The target is a DUF423-domain-containing protein from Dimargaritaceae.

Target sequence: MASLISHTLFWRLGCVLGASGVGLGAYGSHGFPRQVNGDEQRVGQWRTAVQYQMMHSLALLAAAYSKRSLVASAFLASGTVLFSGTLYLRALNPDQFSGLRRLAPTGGMLLIFGWLALAV

Starting antibody Fv, each chain numbered sequentially from its first residue (H: heavy, L: light): VH: EVQLVESGGGLVQPGGSLRLSCAASGFTFIFYEMNWVRQAPGKGLEWVGFIAGFLVEQTTEYSTSVKGRFTISRDNSKNTLYLQMNSLRAEDTAVYYCARSFLTSGMDFWGQGTLVTVSS VL: DIQMTQSPSSLSASVGDRVTITCRASSSVSGLHWYQQKPGKAPKLLIYDASKLQSGVPSRFSGSGSGTDYTLTISSLQPEDFATYYCQQDKSDKLTFGQGTKLEIK

Folding the sequences together gives this model.
């Protein structure tokens, strides 16, 4: 019972991340480059954040659908939020969020563990 | 065994350019943030800049003293870090070290340095 | 951006002495690291993340502190410890070193 509810919650989170990723991608193509006057590094950070959010929203859906592992879903979800979330924040305000520099690579490590946990 | 070997140092005239290389071996290069640190003769350590590793390797930062003149890049297929120095000035005269770091570990391994002398 | 000020700038001490070097940041930091450098050599990491001892570093070295004030302590000075010591902050994207503390034999 509790594990079925948890897989459903991760499925819904995957859907939200997918939908919001499309919206953030649209902003990243038109609005954000204008907001930062074409700053290549910040635009690139935004693009990478969208790319990873979209990829791992699908991974999260697959994990939830297969019901393979709640541990894998937790790593994929937390890794996506840390990786893409940090990149969005640092792209929006690099000075204010410079202290979060390590959260993106930490999120990337969580994503690796999430993928490996799906194999078990 | 971890190794970092700098090369490309030498004598250059003010306004000139020089490219330093740092050959890495004995560790998984792509996971590491790579730093350039310099030390003018008889002076302390000065951070020059870094290039991120692990998924965000396009992210670079530079000290204000070199920003706009120096460019850090890496070639993960060759396990090599580069420093392109343009518009060199006498105050850029220093021993240049490369150093790796990962998350909160600090710069846990350093090369032996290569000397750059900017003089007419 | 973040300036790191070490105190003292130089210090004379005898073998066996307890030595304390301080590092003050201009604003709150985390990821404070300590390095040792001997003449003609590359720096060597001693302490990372304020208090964690790097592998292969003798236990007589210790670090403490948080926020803006950090301390490196050598509990019983040995002949090989005469060197210059640097702190380094790792919170912001623009990393900075302290100006160094030269430790000399008395």
């Amino acid at each position: 019972m509790a594990s079925l509810i948890s897989h459903t919650l991760f499925w819904r989170l995957g859907c939200v991340l997918g939908a919001s990723g499309v919206g953030l991608g649209a902003y990243g193509s038109h609005g954000f480059p204008r907001q930062v006057n074409g700053d290549e590094q910040r635009v690139g950070q935004w693009r990478t954040a969208v790319q990873y959010q979209m990829m791992h929203s699908l991974a999260l859906l697959a994990a939830a659908y297969s019901k393979r592992s709640l541990v894998a879903s937790a790593f994929l979800a937390s890794g996506t939020v840390l990786f893409s979330g940090t990149l969005y924040l640092r792209a929006l305000n690099p000075d204010q969020f410079s202290g979060l520099r390590r959260l993106a690579p930490t999120g990337g490590m969580l994503l690796i563990f999430g993928w490996l946990a799906l194999a078990v | 065994e971890v190794q970092l070997v700098e090369s490309g140092g030498g004598l250059v005239q003010p306004g000139g350019s020089l490219r330093l290389s740092c050959a890495a071996s004995g560790f998984t290069f792509i996971f590491y943030e790579m730093n350039w640190v310099r030390q003018a003769p008889g002076k302390g350590l000065e951070w020059v800049g870094f290039i991120a590793g692990f998924l965000v390797e396009q992210t670079t930062e530079y000290s204000t003293s070199v920003k706009g003149r120096f460019t850090i890049s890496r070639d993960n297929s060759k396990n090599t870090l580069y420093l392109q120095m343009n518009s060199l000035r006498a105050e850029d005269t220093a021993v240049y070290y490369c150093a790796r770091s990962f998350l909160t570990s600090g710069m846990d391994f350093w090369g032996q340095g290569t000397l750059v002398t900017v003089s007419s | 951006d973040i300036q790191m000020t070490q105190s003292p700038s130089s210090l004379s001490a005898s073998v066996g002495d307890r030595v304390t070097i301080t590092c003050r940041a201009s604003s709150s930091v985390s990821g404070l690291h300590w390095y040792q450098q001997k003449p003609g050599k590359a720096p060597k990491l001693l302490i990372y993340d304020a208090s964690k001892l790097q592998s292969g570093v003798p236990s007589r070295f210790s670090g403490s502190g948080s926020g803006t004030d950090y301390t490196l302590t050598i509990s019983s000075l040995q002949p090989e410890d005469f060197a210059t010591y640097y702190c380094q902050q790792d919170k912001s994207d623009k990393l900075t070193f302290g100006q160094g503390t030269k430790l000399e034999i008395k």

Every structure and every verdict on binding given here is computed; none has been measured.

## Trial 1: H:F50W with L:D93E

The starting design is the first incumbent, the design each variant must beat. This variant makes two changes. H:F50, in CDR-H2, lays its aromatic ring against the target's R101. L:D93, in CDR-L3, forms a salt bridge with the target's R90 and also packs against S98. Tryptophan is larger than phenylalanine but still aromatic; glutamate keeps aspartate's negative charge on a longer side chain.

What does H:F50W with L:D93E do to binding? It is predicted to weaken it, so the starting design remains the incumbent. The model can't place either new side chain with confidence. Added size at one or both positions may be hard to fit, but the pair doesn't show which change does the harm.

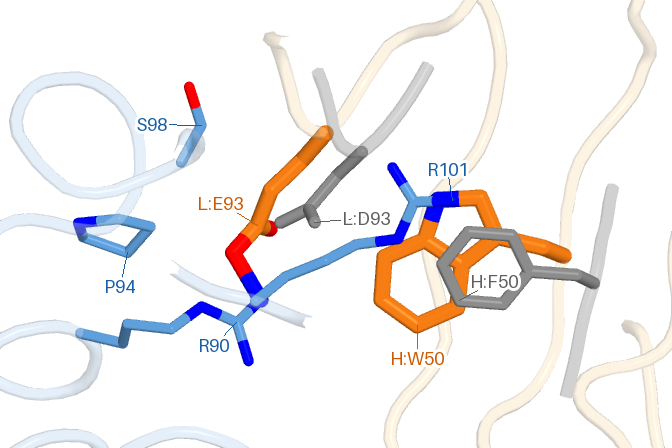
Close-up of H:F50W and L:D93E with the target's R90, P94, S98 and R101; the old side chains are gray, the new ones orange and the target's residues blue. Only one of the repeated predictions is pictured each time, with dashes for its possible hydrogen bonds; the text goes by what most predictions agree on, which may be fewer bonds.

## Trial 2: H:F50V

Here H:F50 changes alone, and to something smaller. Valine is still hydrophobic, but it has no aromatic ring to set against the target's R101.

Does H:F50V strengthen the binding of the antibody to the target? No, binding is predicted to get weaker, and the incumbent stays. The new side chain has no reliable modelled position. A likely reason is that valine is too small to replace the packing that the ring gives R101.

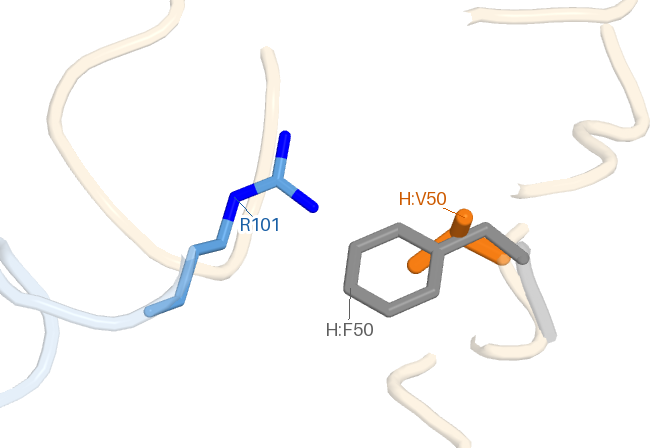
Close-up of H:F50V with the target's R101.

## Trial 3: H:L55F

H:L55 also sits in CDR-H2, where it packs against the target's Y52 and F83. Phenylalanine keeps the position hydrophobic while adding bulk and a ring.

Does H:L55F leave the antibody binding the target better or worse than the incumbent does? Neither; predicted binding looks about equal, and the change is not carried forward. Yet H:F55 holds no lasting contact with the target in the model. The contacts alone don't explain why so little is lost.

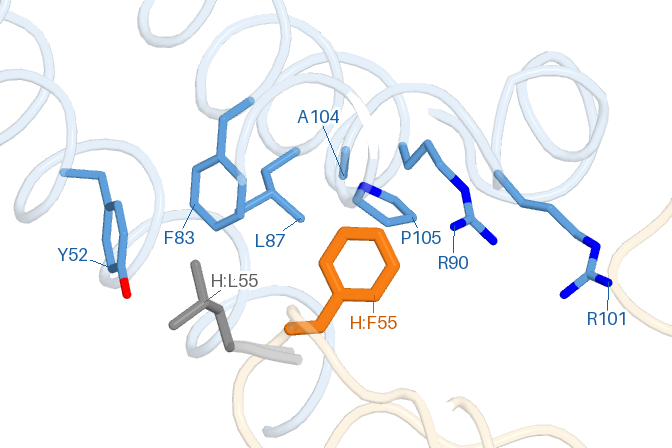
Close-up of H:L55F with the target's Y52, F83, L87, R90, R101, A104 and P105.

## Trial 4: L:G31L

L:G31, in CDR-L1, has no side chain and makes no consistent contact with the target. Leucine puts a hydrophobic side chain there.

Might the L:G31L variant be expected to bind the target more poorly? No; it is predicted to bind better, and it becomes the new incumbent. L:L31 makes a slight contact with the target's R102. The gain may come from giving a bare position some hydrophobic bulk, though so light a contact is thin evidence.

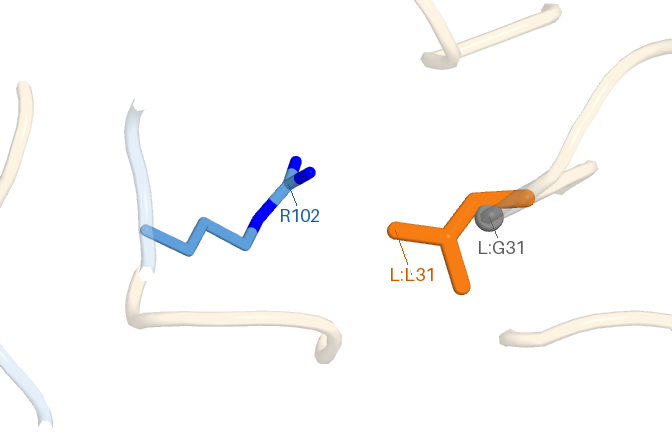
Close-up of L:G31L with the target's R102.

## Trial 5: L:L95M

L:L95, in CDR-L3, just grazes the target's R101. Methionine is similar in size and also hydrophobic, but more flexible.

Claim: the L:L95M variant and the incumbent bind the target about equally. True or false? True, as far as the prediction goes, so the incumbent stays. L:M95 touches R101 as lightly as leucine did, while L:L31 now packs more firmly against R102. Swapping one hydrophobic side chain for a similar one probably alters little here.

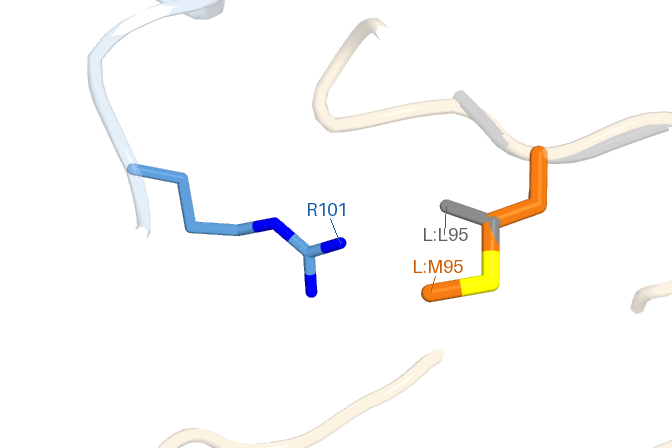
Close-up of L:L95M with the target's R101.

## Trial 6: H:F50Q

H:F50 still packs against the target's R101 in the incumbent. Glutamine trades the ring for a polar side chain that can hydrogen-bond.

What does H:F50Q do to binding? The prediction is that it weakens it, and the incumbent is kept. H:Q50 does hydrogen-bond to R101. Around it, H:E33 shifts its salt bridge from R101 to R102, and H:E61 gains one with R90. These added polar contacts apparently don't make up for the lost aromatic packing.

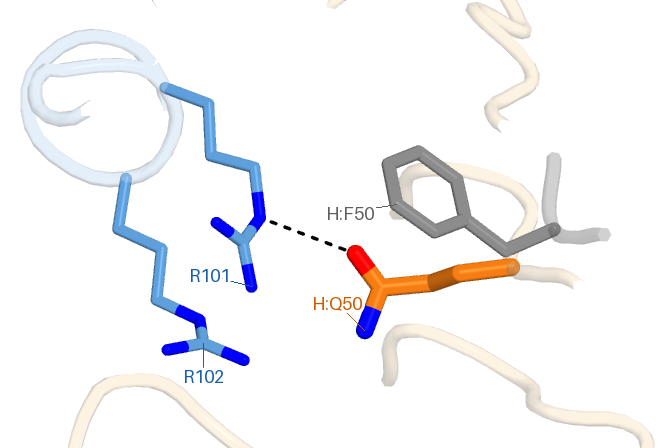
Close-up of H:F50Q with the target's R101 and R102.

## Trial 7: L:S92E with L:D93H

Two neighbors in CDR-L3 change together. L:S92 hydrogen-bonds to the target's R101 through its backbone. L:D93 forms salt bridges with R90 and R101 and packs against S98. The variant puts a negative charge at 92 and removes the one at 93.

Does L:S92E with L:D93H strengthen the binding of the antibody to the target? No, binding is predicted to get much weaker, and the incumbent stands. Neither new side chain is placed with confidence. Histidine cannot supply aspartate's negative charge to the two arginines, which may matter most, but the pair leaves each change's share unknown.

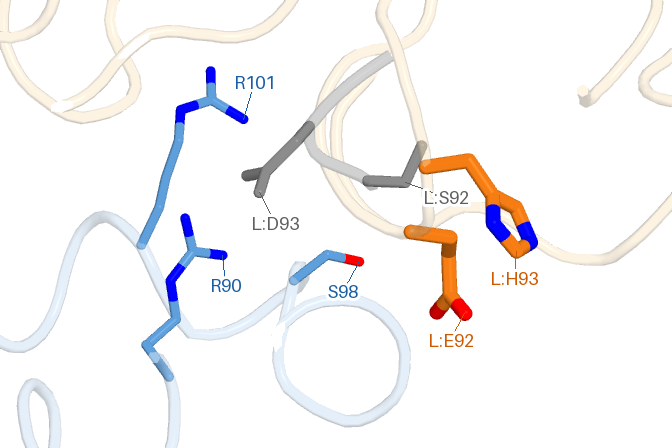
Close-up of L:S92E and L:D93H, laid onto the earlier design's pose, with the target's R90, S98 and R101.

## Trial 8: H:E33R

H:E33, in CDR-H1, forms a salt bridge with the target's R101. Arginine reverses the charge.

Does H:E33R leave the antibody binding the target better or worse than the incumbent does? Far worse, by prediction, so the incumbent is unchanged. The model gives no trustworthy position for H:R33. The probable reason is simple: a positive side chain now faces a positive patch, with repulsion where there was attraction.

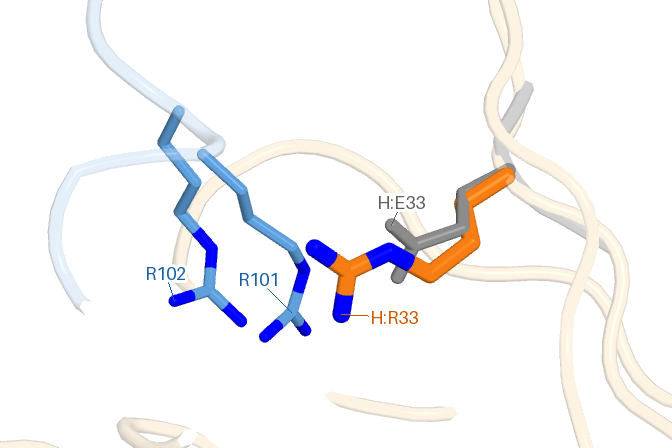
Close-up of H:E33R, laid onto the earlier design's pose, with the target's R101 and R102.

## Trial 9: L:L95Q

L:L95 returns, still lightly touching the target's R101. This time the replacement is polar: glutamine, uncharged and able to hydrogen-bond.

Might the L:L95Q variant be expected to bind the target more poorly? No; it is predicted to bind better, and it is the new incumbent. Still, L:Q95 makes the same faint contact with R101 that leucine did. The listed contacts don't account for the gain.

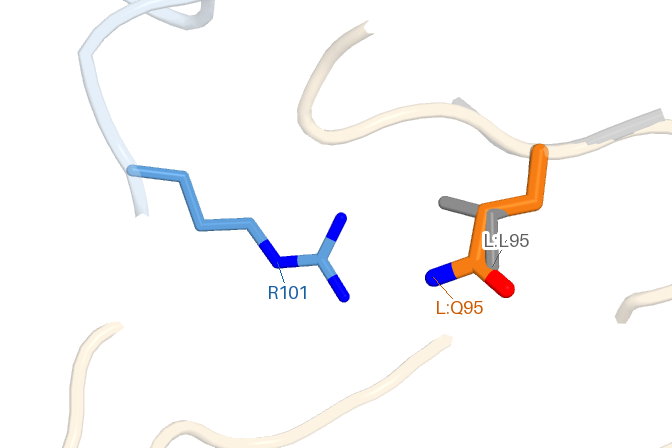
Close-up of L:L95Q with the target's R101.

## Trial 10: H:F50W with H:F54M

Both changes fall in CDR-H2. H:F50 packs against the target's R101, and H:F54 against P105, G108, M109 and I112. Tryptophan enlarges the first ring; methionine replaces the second with a flexible, unringed side chain.

Claim: the H:F50W with H:F54M variant and the incumbent bind the target about equally. True or false? False; the variant is predicted to bind worse, and the incumbent stays. H:W50 keeps its packing against R101, but H:M54 reaches only P105 and G108. Losing hydrophobic contact with M109 and I112 may contribute, though the two changes can't be separated.

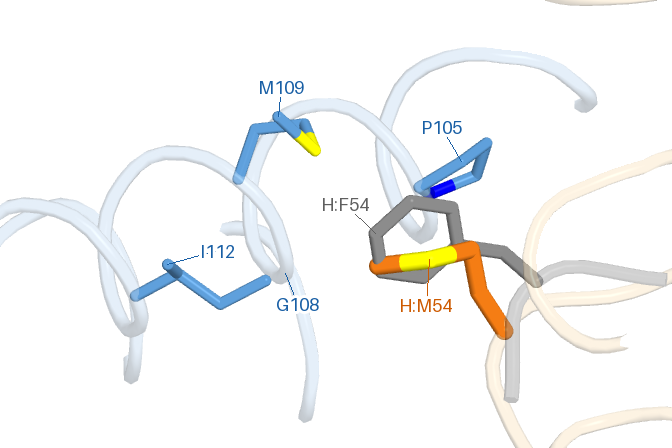
Close-up of H:F54M with the target's P105, G108, M109 and I112.

## Trial 11: L:D90N with L:K91F

Both residues are in CDR-L3. L:D90 forms salt bridges with the target's R101 and R102, plus a backbone hydrogen bond to R102. L:K91 brushes R102. The variant gives up a negative charge at 90 and a positive one at 91.

What does L:D90N with L:K91F do to binding? It is predicted to strengthen it, making this the new incumbent. L:N90 hydrogen-bonds to R102, and its backbone to both arginines. L:F91 packs against G99, and L:D93 gains a salt bridge with R101, while L:S92 loses its packing against S98. Removing lysine's positive charge from beside the arginines may help, but the pair shares the credit.

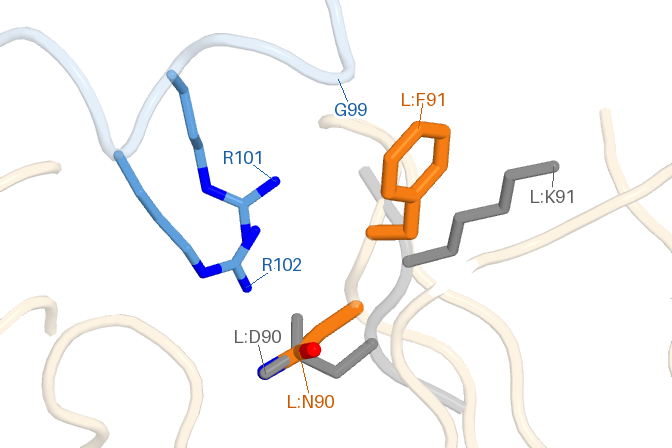
Close-up of L:D90N and L:K91F with the target's G99, R101 and R102.

## Trial 12: H:T104L

H:T104, in CDR-H3, makes only a marginal contact with the target's R102. Leucine is bulkier and purely hydrophobic.

Does H:T104L strengthen the binding of the antibody to the target? No, binding is predicted to be far weaker, and the incumbent stays. Yet H:L104 packs against R101 and R102 and adds a backbone hydrogen bond to R102, while H:E61 and L:D49 gain salt bridges with the target's arginines. Lost are the H:E33 salt bridge and H:F50 packing at R101, and H:F54's contact with P105. The extra bulk perhaps disturbs these established contacts.

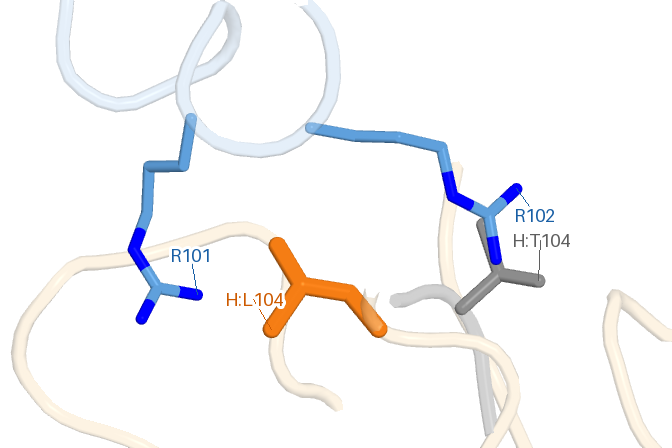
Close-up of H:T104L with the target's R101 and R102.

## Trial 13: H:A52L

H:A52, in CDR-H2, has a small side chain with no settled contact on the target. Leucine extends it.

Does H:A52L leave the antibody binding the target better or worse than the incumbent does? Better, the prediction says, and the variant becomes the incumbent. H:L52 now packs against the target's R101. The longer hydrophobic side chain likely fills space that alanine left unused.

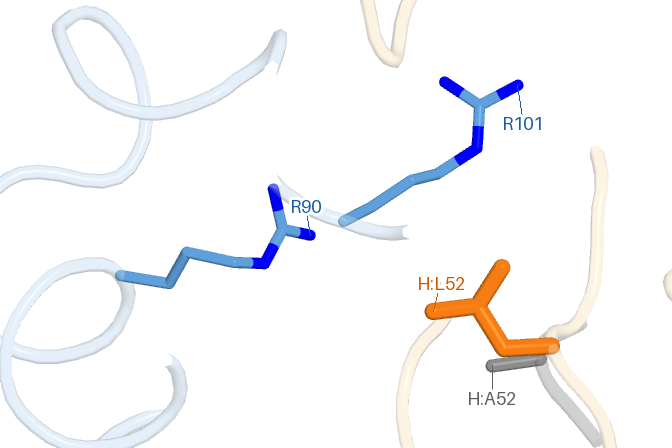
Close-up of H:A52L with the target's R90 and R101.

## Trial 14: H:L55S

H:L55 still packs against the target's Y52 and F83. Serine is small and polar.

Might the H:L55S variant be expected to bind the target more poorly? Yes, poorer binding is predicted, and the incumbent is kept. H:S55 makes no durable contact. Its neighbor H:V56 picks up T48 and Y52 but lets go of F83. Serine probably offers too little hydrophobic surface for this spot.

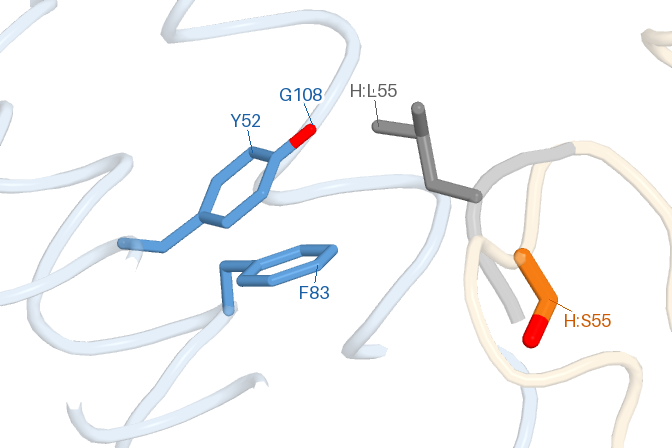
Close-up of H:L55S with the target's Y52, F83 and G108.

## The final design

The best design is the incumbent from H:A52L. It carries that change plus L:G31L, L:L95Q, L:D90N and L:K91F, and is predicted to bind far better than the starting design.

Final design: VH: EVQLVESGGGLVQPGGSLRLSCAASGFTFIFYEMNWVRQAPGKGLEWVGFILGFLVEQTTEYSTSVKGRFTISRDNSKNTLYLQMNSLRAEDTAVYYCARSFLTSGMDFWGQGTLVTVSS VL: DIQMTQSPSSLSASVGDRVTITCRASSSVSLLHWYQQKPGKAPKLLIYDASKLQSGVPSRFSGSGSGTDYTLTISSLQPEDFATYYCQQNFSDKQTFGQGTKLEIK

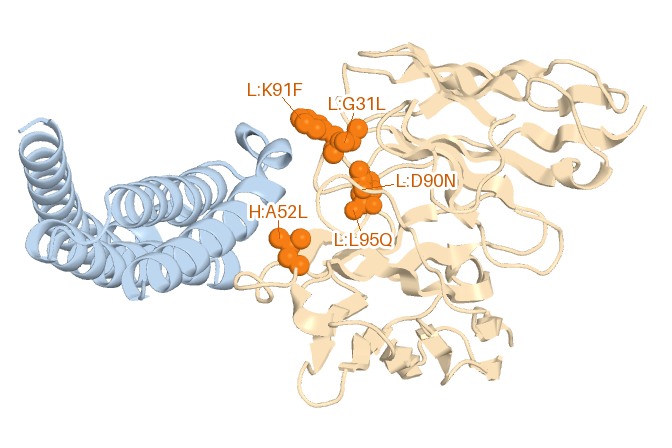
The whole final complex, with the target pale blue, the binder pale orange and the side chains that differ from the start shown as orange spheres.

## What this target wants from a binder

The predictions favor a binder built around the target's arginines, R90, R101 and R102. Negative charge suits them: H:E33 should stay acidic, since reversing its charge is predicted to be very costly. L:D93 looks worth keeping too, though both of its replacements were tested alongside other changes. Negative charge isn't needed everywhere, as asparagine at L:90 is tolerated in a favorable pair.

Arginine also accepts packing. Phenylalanine is the preferred side chain at H:50: valine and glutamine each fare worse alone, and tryptophan does so in two pairs. Leucine is favored at H:52 and L:31, where the original side chains were small or absent.

Beside the arginines lies a hydrophobic surface. H:F54 covers P105, G108, M109 and I112, and methionine there is doubtful, having been tried only in a pair. H:55 meets Y52 and F83 and wants a hydrophobic side chain; phenylalanine about matches leucine, while serine falls short.

At L:95, glutamine is favored over leucine for reasons the contacts don't reveal. Avoid positive charge at H:33 and leucine at H:104. That last case carries a broader caution: new contacts are no gain if they cost the interface its established ones.